The starting design was a 121-residue nanobody that sat against the β-strands of its target, a YwqK family antitoxin from an unclassified Shewanella.

Target sequence: MQIEKIKENERTKKYYLDNVLHRDKGPAVIEFNECGTVVYEAYYSKGVNTRGNKPAVITYFDNGNVHTETYLFNSKRHRVDGAAVVSYDENGNVIEQWFFKNGKEQPLQQDLTMVDIEKI

Starting nanobody: QVQLQESGGGLVQPGGSLRLSCAASGRTYGHYSMSWFRQAPGKEREFVAVAEGGGGGTFYADSVQGRFTVSRDDAKNTVYLQMNSLKPEDTAVYYCAIGDSFSPSRRYAYWGQGTQVTVSS

Structure prediction before any mutation:
């Protein structure tokens, strides 16, 4: 038996299946700023933060433009054919890219700032 | 904008335990990741643990895996680090840090002032 639940308040909306984060179509976690604009979306499948060949986590500036996109496989930063983390300025220009495979930064395409935090 | 205050450090014997806390104030979002770093004298700051926001999981440096547990209480805007089986090599100033994305970029700009942990007989 499957039990679906939605938990929400003025800041967040979360979708659950059988007490884990999950949503078949769309993000399972959404967060809003004070104006009601979406600033965060995260995709979950059966408790795992993951999304096929699309960003699993997207953050937005307060104006609604994309700030960051993160590709995850089994909750680890991972992308075979591109940057697993992409950051944009408020005008949509790419300003940073970081490359990961199974949570490990790839040295050939590193942004200089990535070395300090996720190099494990 | 966001201010972080660590507490719970101190002197402990090898094999002992400590629990660190870090309270965030100011404007925060539930999707922020809350992390612990440490820096021993003469060494570079190193990652210890992260509690990812937005219902994400936890991740640990290999050197502390199985001994340390990170957790968060979003209602209190607080992240915790339970440190068990402490070793002299764990001696360091421990910092909490909070970010607004999965990126460990330079925009990981909210850092606490640190709390000293000393493991010594």
């Amino acid at each position: 038996m499957q039990i679906e639940k939605i938990k929400e308040n003025e800041r967040t909306k979360k979708y659950y299946l059988d007490n884990v984060l999950h949503r078949d179509k769309g993000p399972a976690v959404i967060e809003f700023n004070e104006c009601g604009t979406v600033v965060y979306e995260a995709y979950y499948s059966k408790g795992v933060n993951t999304r096929g060949n699309k960003p699993a986590v997207i953050t937005y500036f307060d104006n609604g433009n994309v700030h960051t996109e993160t590709y995850l496989f089994n909750s680890k930063r991972h992308r075979v054919d591109g940057a697993a983390v992409v950051s944009y300025d408020e005008n949509g220009n790419v300003i940073e890219q970081w490359f990961f495979k199974n949570g490990k930064e790839q040295p050939l395409q590193q942004d200089l700032t990535m070395v300090d935090i996720e190099k494990i | 904008q966001v201010q972080l205050q660590e507490s719970g450090g101190g002197l402990v014997q090898p094999g002992g335990s400590l629990r660190l806390s870090c309270a965030a104030s100011g404007r925060t979002y539930g999707h922020y990741s809350m992390s612990w770093f440490r820096q021993a004298p003469g060494k570079e700051r190193e990652f210890v643990a992260v509690a990812e926001g937005g219902g994400g999981g936890t991740f640990y440096a290999d050197s502390v895996q199985g001994r340390f547990t990170v957790s968060r209480d979003d209602a209190k805007n607080t992240v915790y680090l339970q440190m068990n089986s402490l070793k002299p090599e764990d001696t360091a100033v421990y910092y909490c840090a909070i970010g607004d994305s999965f990126s460990p970029s330079r925009r990981y700009a909210y850092w606490g002032q640190g709390t000293q942990v000393t493991v010594s007989s």

Residues are numbered sequentially along each chain, not by an antibody scheme. In the binder's CDR1 loop, Y29 lay against target E31, N33 and V39. Binder G30 and H31 made backbone hydrogen bonds to target E31, and H31 added a side-chain bond to it while resting on target Y40. In CDR3, F102 nestled among target V57, T70 and L72 and made a backbone hydrogen bond to R77, while binder S105 leaned on target W98. All structures here were computed rather than measured, so every effect on binding is a prediction.

The first design made the swap G53M in CDR2, where glycine had no lasting contact with the target. Taking on methionine was predicted to impair engagement. The variant could not be placed reliably, so no contacts explained the loss, and the starting design remained the incumbent, the best so far.

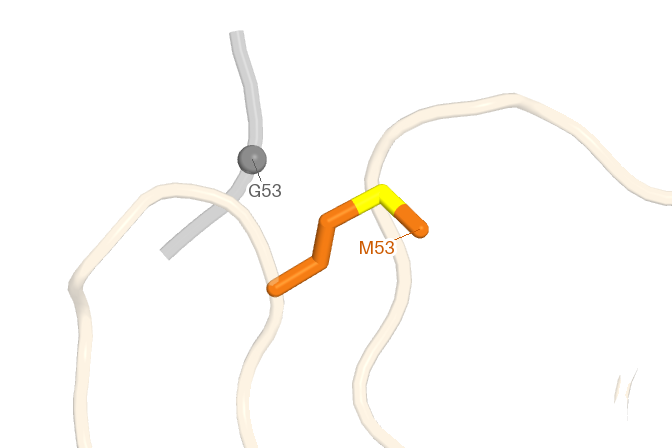
G53M, with no target residue near enough to draw; close-ups show the old side chain in gray, the new in orange and target residues in blue. Only one of the repeated predictions is pictured each time, with dashes for its possible hydrogen bonds; the discussion ignores those that don't recur across predictions.

H31T replaced the CDR1 histidine that bonded to target E31 and rested on Y40. With threonine introduced, predicted affinity fell. No dependable pose emerged, but the shorter side chain may have been unable to reproduce histidine's hydrogen bond.

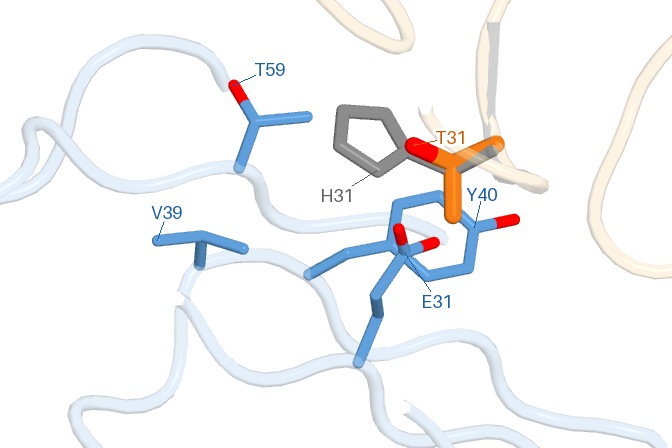
H31T, laid onto the starting pose, with target E31, V39, Y40 and T59.

G53D+R107Y changed a residue in CDR2 and another in CDR3, neither in steady contact with the target. Once both were introduced, the nanobody became a weaker binder in the model. Its placement was uncertain, and the loss could not be assigned to either swap.

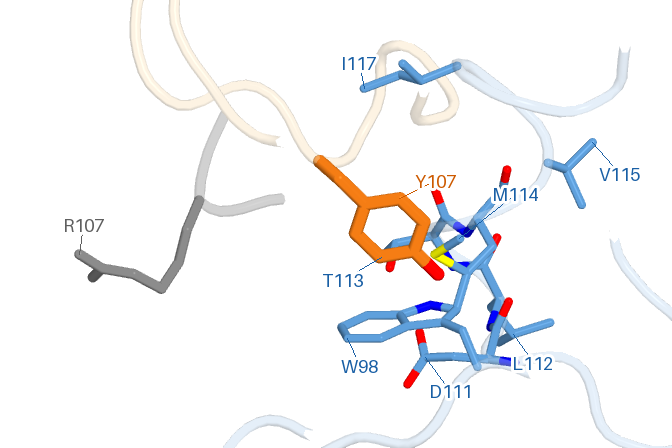
R107Y, laid onto the starting pose, with target W98, D111, L112, T113, M114, V115 and I117.

In G54T+A109R, the CDR2 glycine had only grazed target L21, V29, Y40 and Y44, and the CDR3 alanine had no regular partner. The computed verdict was a large gain, and this design became the incumbent. Binder T54 met target K14 and made a backbone hydrogen bond to Y44, while binder R109 found no steady contact. The pose shifted: binder D100 bonded to target H67, S101 reached target Y40, P104 reached target V85, and S105 left target W98. Threonine plausibly gave CDR2 a foothold, though neither swap was tested alone.

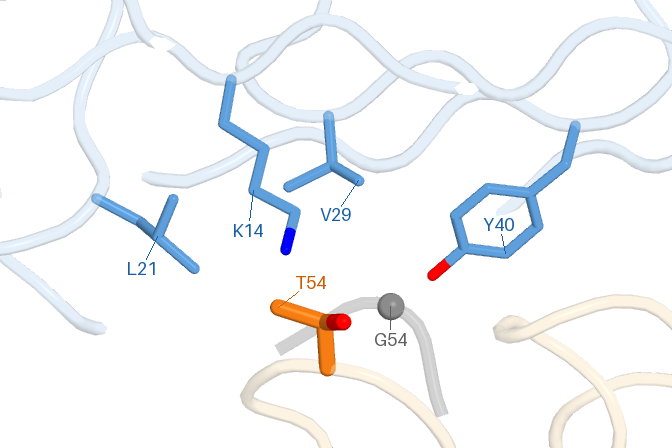
G54T with target K14, L21, V29 and Y40.

S101P altered the CDR3 serine now resting on target Y40. The proline form was predicted to grip the target more tightly and was carried forward. Its ring kept Y40 and added target V57 and T59, although the contacts of binder D100 with target H67 and binder P104 with target V85 lapsed. Proline's nonpolar ring probably suited this surface better than a hydroxyl, and may also have stiffened the loop.

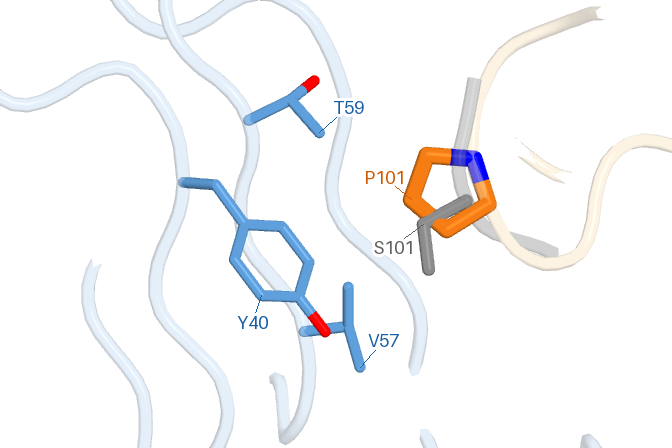
S101P with target Y40, V57 and T59.

The next design added T28V+D100P to the incumbent, now G54T+S101P+A109R. Binder T28 had brushed target R11, and binder D100 had skimmed target H67 and T68. With this pair, engagement was expected to suffer. The proline remained marginal and the valine made no steady contact, but neighboring binder R27 lost its salt bridge to target D62 and came close to target R11. Exchanging an attraction for repulsion between arginines was a likely cost.

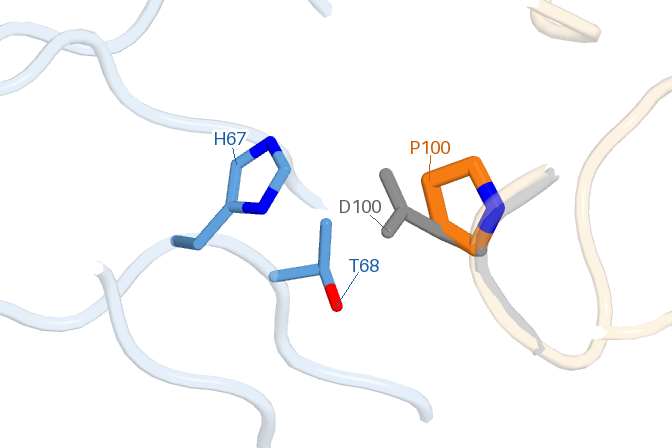
D100P with target H67 and T68.

R107Y was then tried alone. In the incumbent, this CDR3 arginine lay along target E96 and W98 and formed a salt bridge with E96. With tyrosine introduced, predicted affinity fell sharply. No reliable pose was found, but a neutral ring could not replace the charge pairing, which probably mattered.

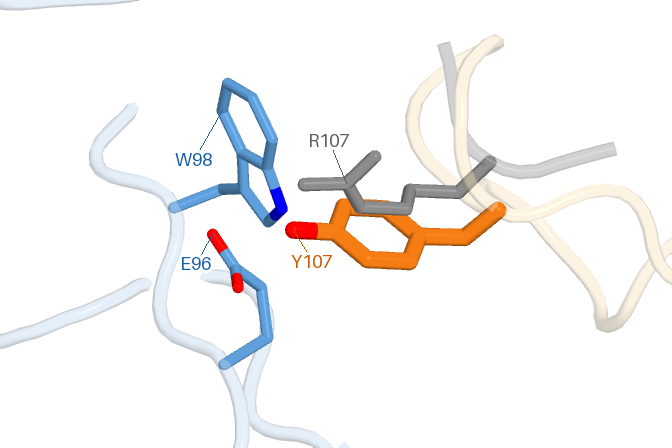
R107Y with target E96 and W98.

F102S removed the CDR3 ring seated among target V57, T70, L72 and R77. Once serine was in place, the design became a far weaker predicted binder and adopted a different pose. It retained only the contact with target T70 and the backbone bond to R77. A small polar side chain presumably left this largely hydrophobic patch uncovered.

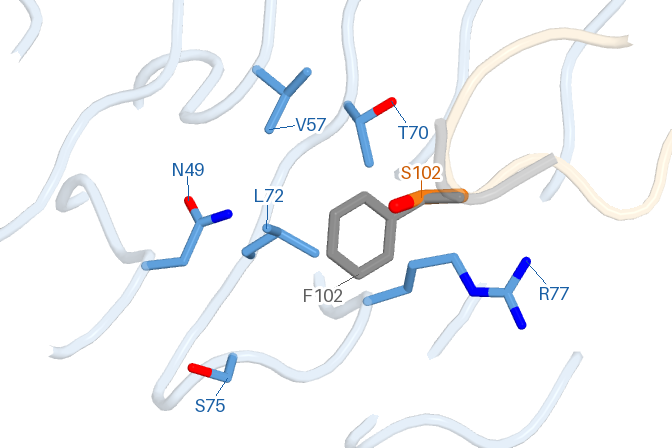
F102S with target N49, V57, T70, L72, S75 and R77.

Y29H+F102L changed that same phenylalanine along with the CDR1 tyrosine lying against target R11, E31, N33 and V39. The modeled verdict was a loss. Leucine preserved most of phenylalanine's contacts, apart from packing against target R77, whereas histidine held none of tyrosine's. As the pose shifted, binder G30 and H31 lost their backbone bonds to target E31, and binder T54 left target K14. New CDR3 contacts with target V85 and E96 apparently did not compensate. A loosened CDR1 was the likelier cause, though leucine could have contributed.

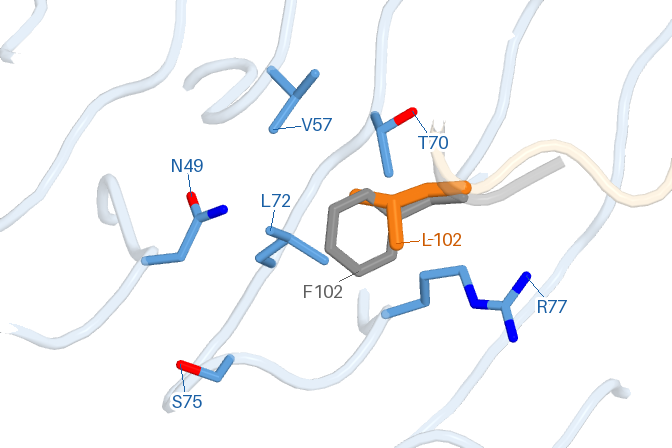
F102L with target N49, V57, T70, L72, S75 and R77.

H31V returned to the histidine that touched target E31 and Y40 and hydrogen-bonded to E31. The valine form was predicted to grip much less tightly. It still touched both residues but made no hydrogen bonds to E31, and binder T54 and G56 lost their backbone bonds to target Y44. Filling the space seemed insufficient beside a carboxylate that needed a hydrogen-bond donor.

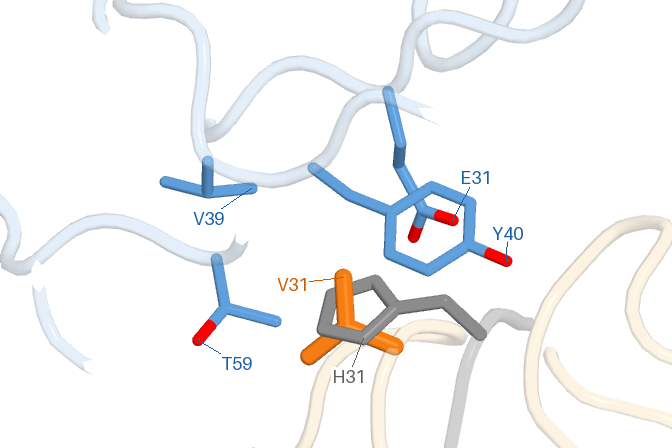
H31V with target E31, V39, Y40 and T59.

Y29F removed only the hydroxyl from the tyrosine lying against target R11, E31, N33 and V39. Taking on phenylalanine was predicted to impair engagement. The ring lost steady contact, the pose moved, and CDR1 gave up its backbone bonds to target E31 and its salt bridge to D62, although contacts appeared elsewhere with target V39, H67 and E96. Together with the histidine variant, this suggested that both tyrosine's reach and its polar tip helped seat the loop.

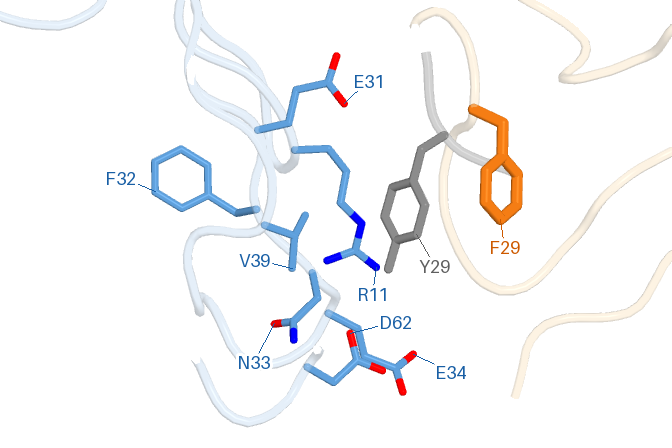
Y29F with target R11, E31, F32, N33, E34, V39 and D62.

T28E+P104E put glutamates in place of the CDR1 threonine that grazed target R11 and the CDR3 proline that rested on target W98. With both introduced, computed affinity dropped steeply. The local contacts looked attractive: binder E28 met target R11, and binder E104 formed a salt bridge with target R77 while touching W98 and F100. Yet the pose shifted, and binder Y29 came away from target E31, N33 and V39. Unseating that tyrosine may have outweighed the gains here and elsewhere.

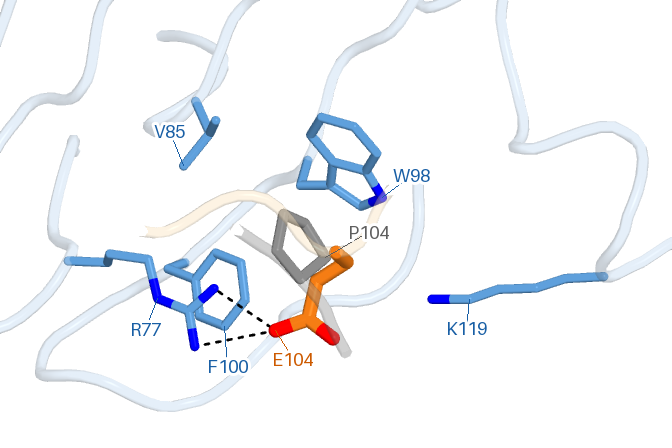
P104E with target R77, V85, W98, F100 and K119.

G56F+P104Y replaced a CDR2 glycine, whose backbone bonded to target Y44, and again the proline on target W98. Once these rings were introduced, the nanobody became a much weaker binder in the model. Without a trustworthy pose the cause stayed open; added bulk and altered loop shape were both possible.

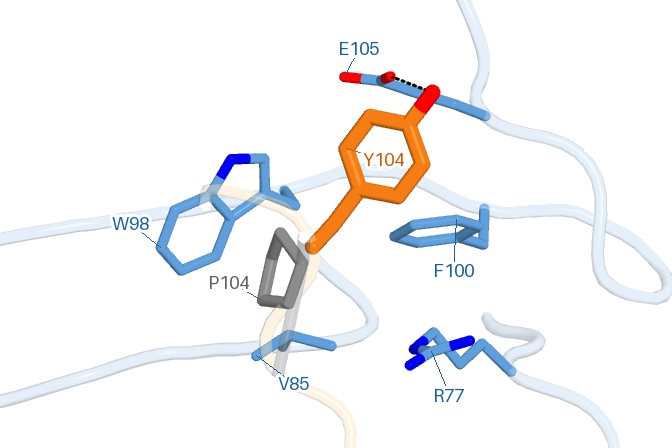
P104Y with target R77, V85, W98, F100 and E105.

H31T+G55D changed the histidine at target E31 and Y40, and another CDR2 glycine with a backbone bond to target Y44. The predicted verdict was a large loss. Binder D55 kept that bond, touched target L21 and formed a salt bridge with K14. Binder T31 kept its packing and backbone bond but lacked the side-chain bond to target E31, and binder T54 and G56 lost their bonds to target Y44. The resemblance to H31V, and the earlier loss with H31T alone, pointed toward the missing histidine.

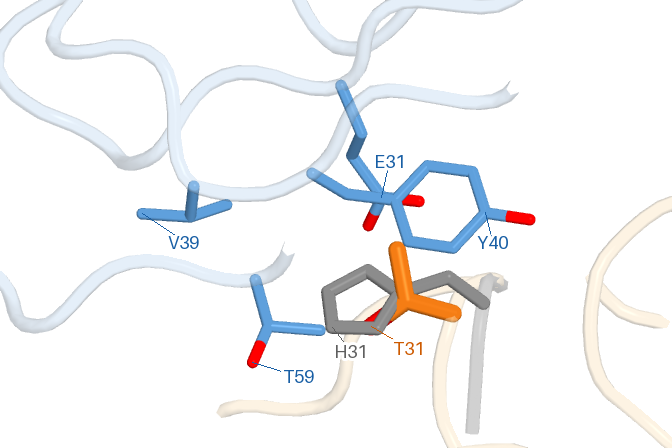
H31T with target E31, V39, Y40 and T59.

R27Y+T28H replaced the CDR1 arginine that formed salt bridges with target E34 and D62, and the threonine at the edge of target R11. This form was expected to hold the target less tightly. The tyrosine lay against R11 and hydrogen-bonded to it, while the histidine found no steady partner. Farther away, binder S105 regained target W98, but binder P101 slipped from target Y40 and V57, and binder G56 lost its bond to target Y44. The new contacts probably did not repay the lost charge pairing.

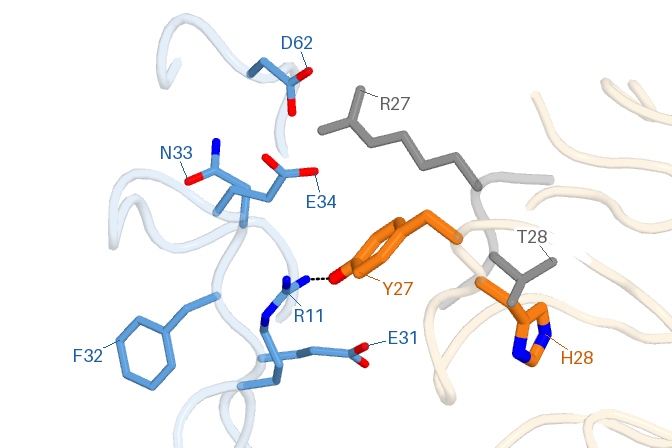
R27Y+T28H with target R11, E31, F32, N33, E34 and D62.

T54F enlarged the CDR2 threonine that touched target K14 and made a backbone bond to Y44. Taking on phenylalanine was predicted to enhance engagement, and this design became the incumbent. Both contacts survived, and the ring spread over target T12, V29, E31 and Y40. Binder H31 stopped packing against target E31 but kept its hydrogen bonds, and binder R107 gained a hydrogen bond to target S87. The broad ring likely covered strand surface that glycine and threonine had left exposed.

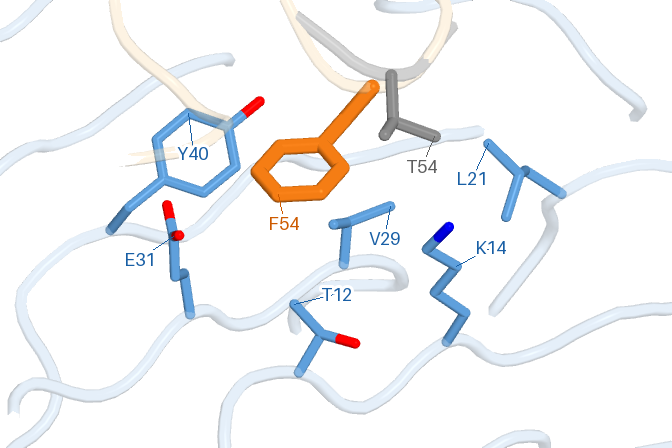
T54F with target T12, K14, L21, V29, E31 and Y40.

That design was the best overall. It differed from the start by G54F+S101P+A109R and was predicted to bind far better, with a confidently modeled interface.

Final nanobody: QVQLQESGGGLVQPGGSLRLSCAASGRTYGHYSMSWFRQAPGKEREFVAVAEGFGGGTFYADSVQGRFTVSRDDAKNTVYLQMNSLKPEDTAVYYCAIGDPFSPSRRYRYWGQGTQVTVSS

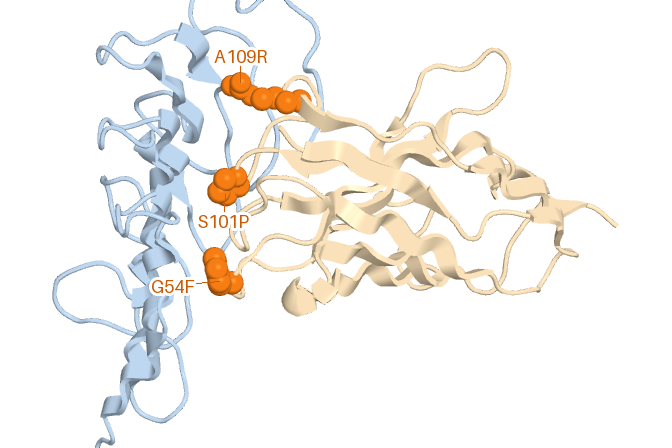
The whole final complex, with the target in pale blue, the binder in pale orange and the side chains of G54F+S101P+A109R as orange spheres.

The predictions favored a binder that covered the target's strands with nonpolar rings: phenylalanine at binder position 54 over target V29 and Y40, proline at 101 against target Y40, V57 and T59, and phenylalanine at 102 among target V57, T70 and L72. Around target E31 they favored rings able to hydrogen-bond, namely binder Y29 and H31. Acidic patches were best met by arginine, with binder R27 at target E34 and D62 and binder R107 at target E96. Binder R106 also paired with target E105 but was never varied, and the contribution of binder R109 remained unresolved.

They disfavored shrinking binder H31 or F102, removing the hydroxyl of Y29, and exchanging the paired arginines for tyrosine. They also leaned toward keeping binder G53, G55, G56 and P104, although most of that evidence came from combined swaps. A new salt bridge brought no net predicted benefit in designs that lost CDR1's fit around target E31 or CDR2's backbone bonds to target Y44.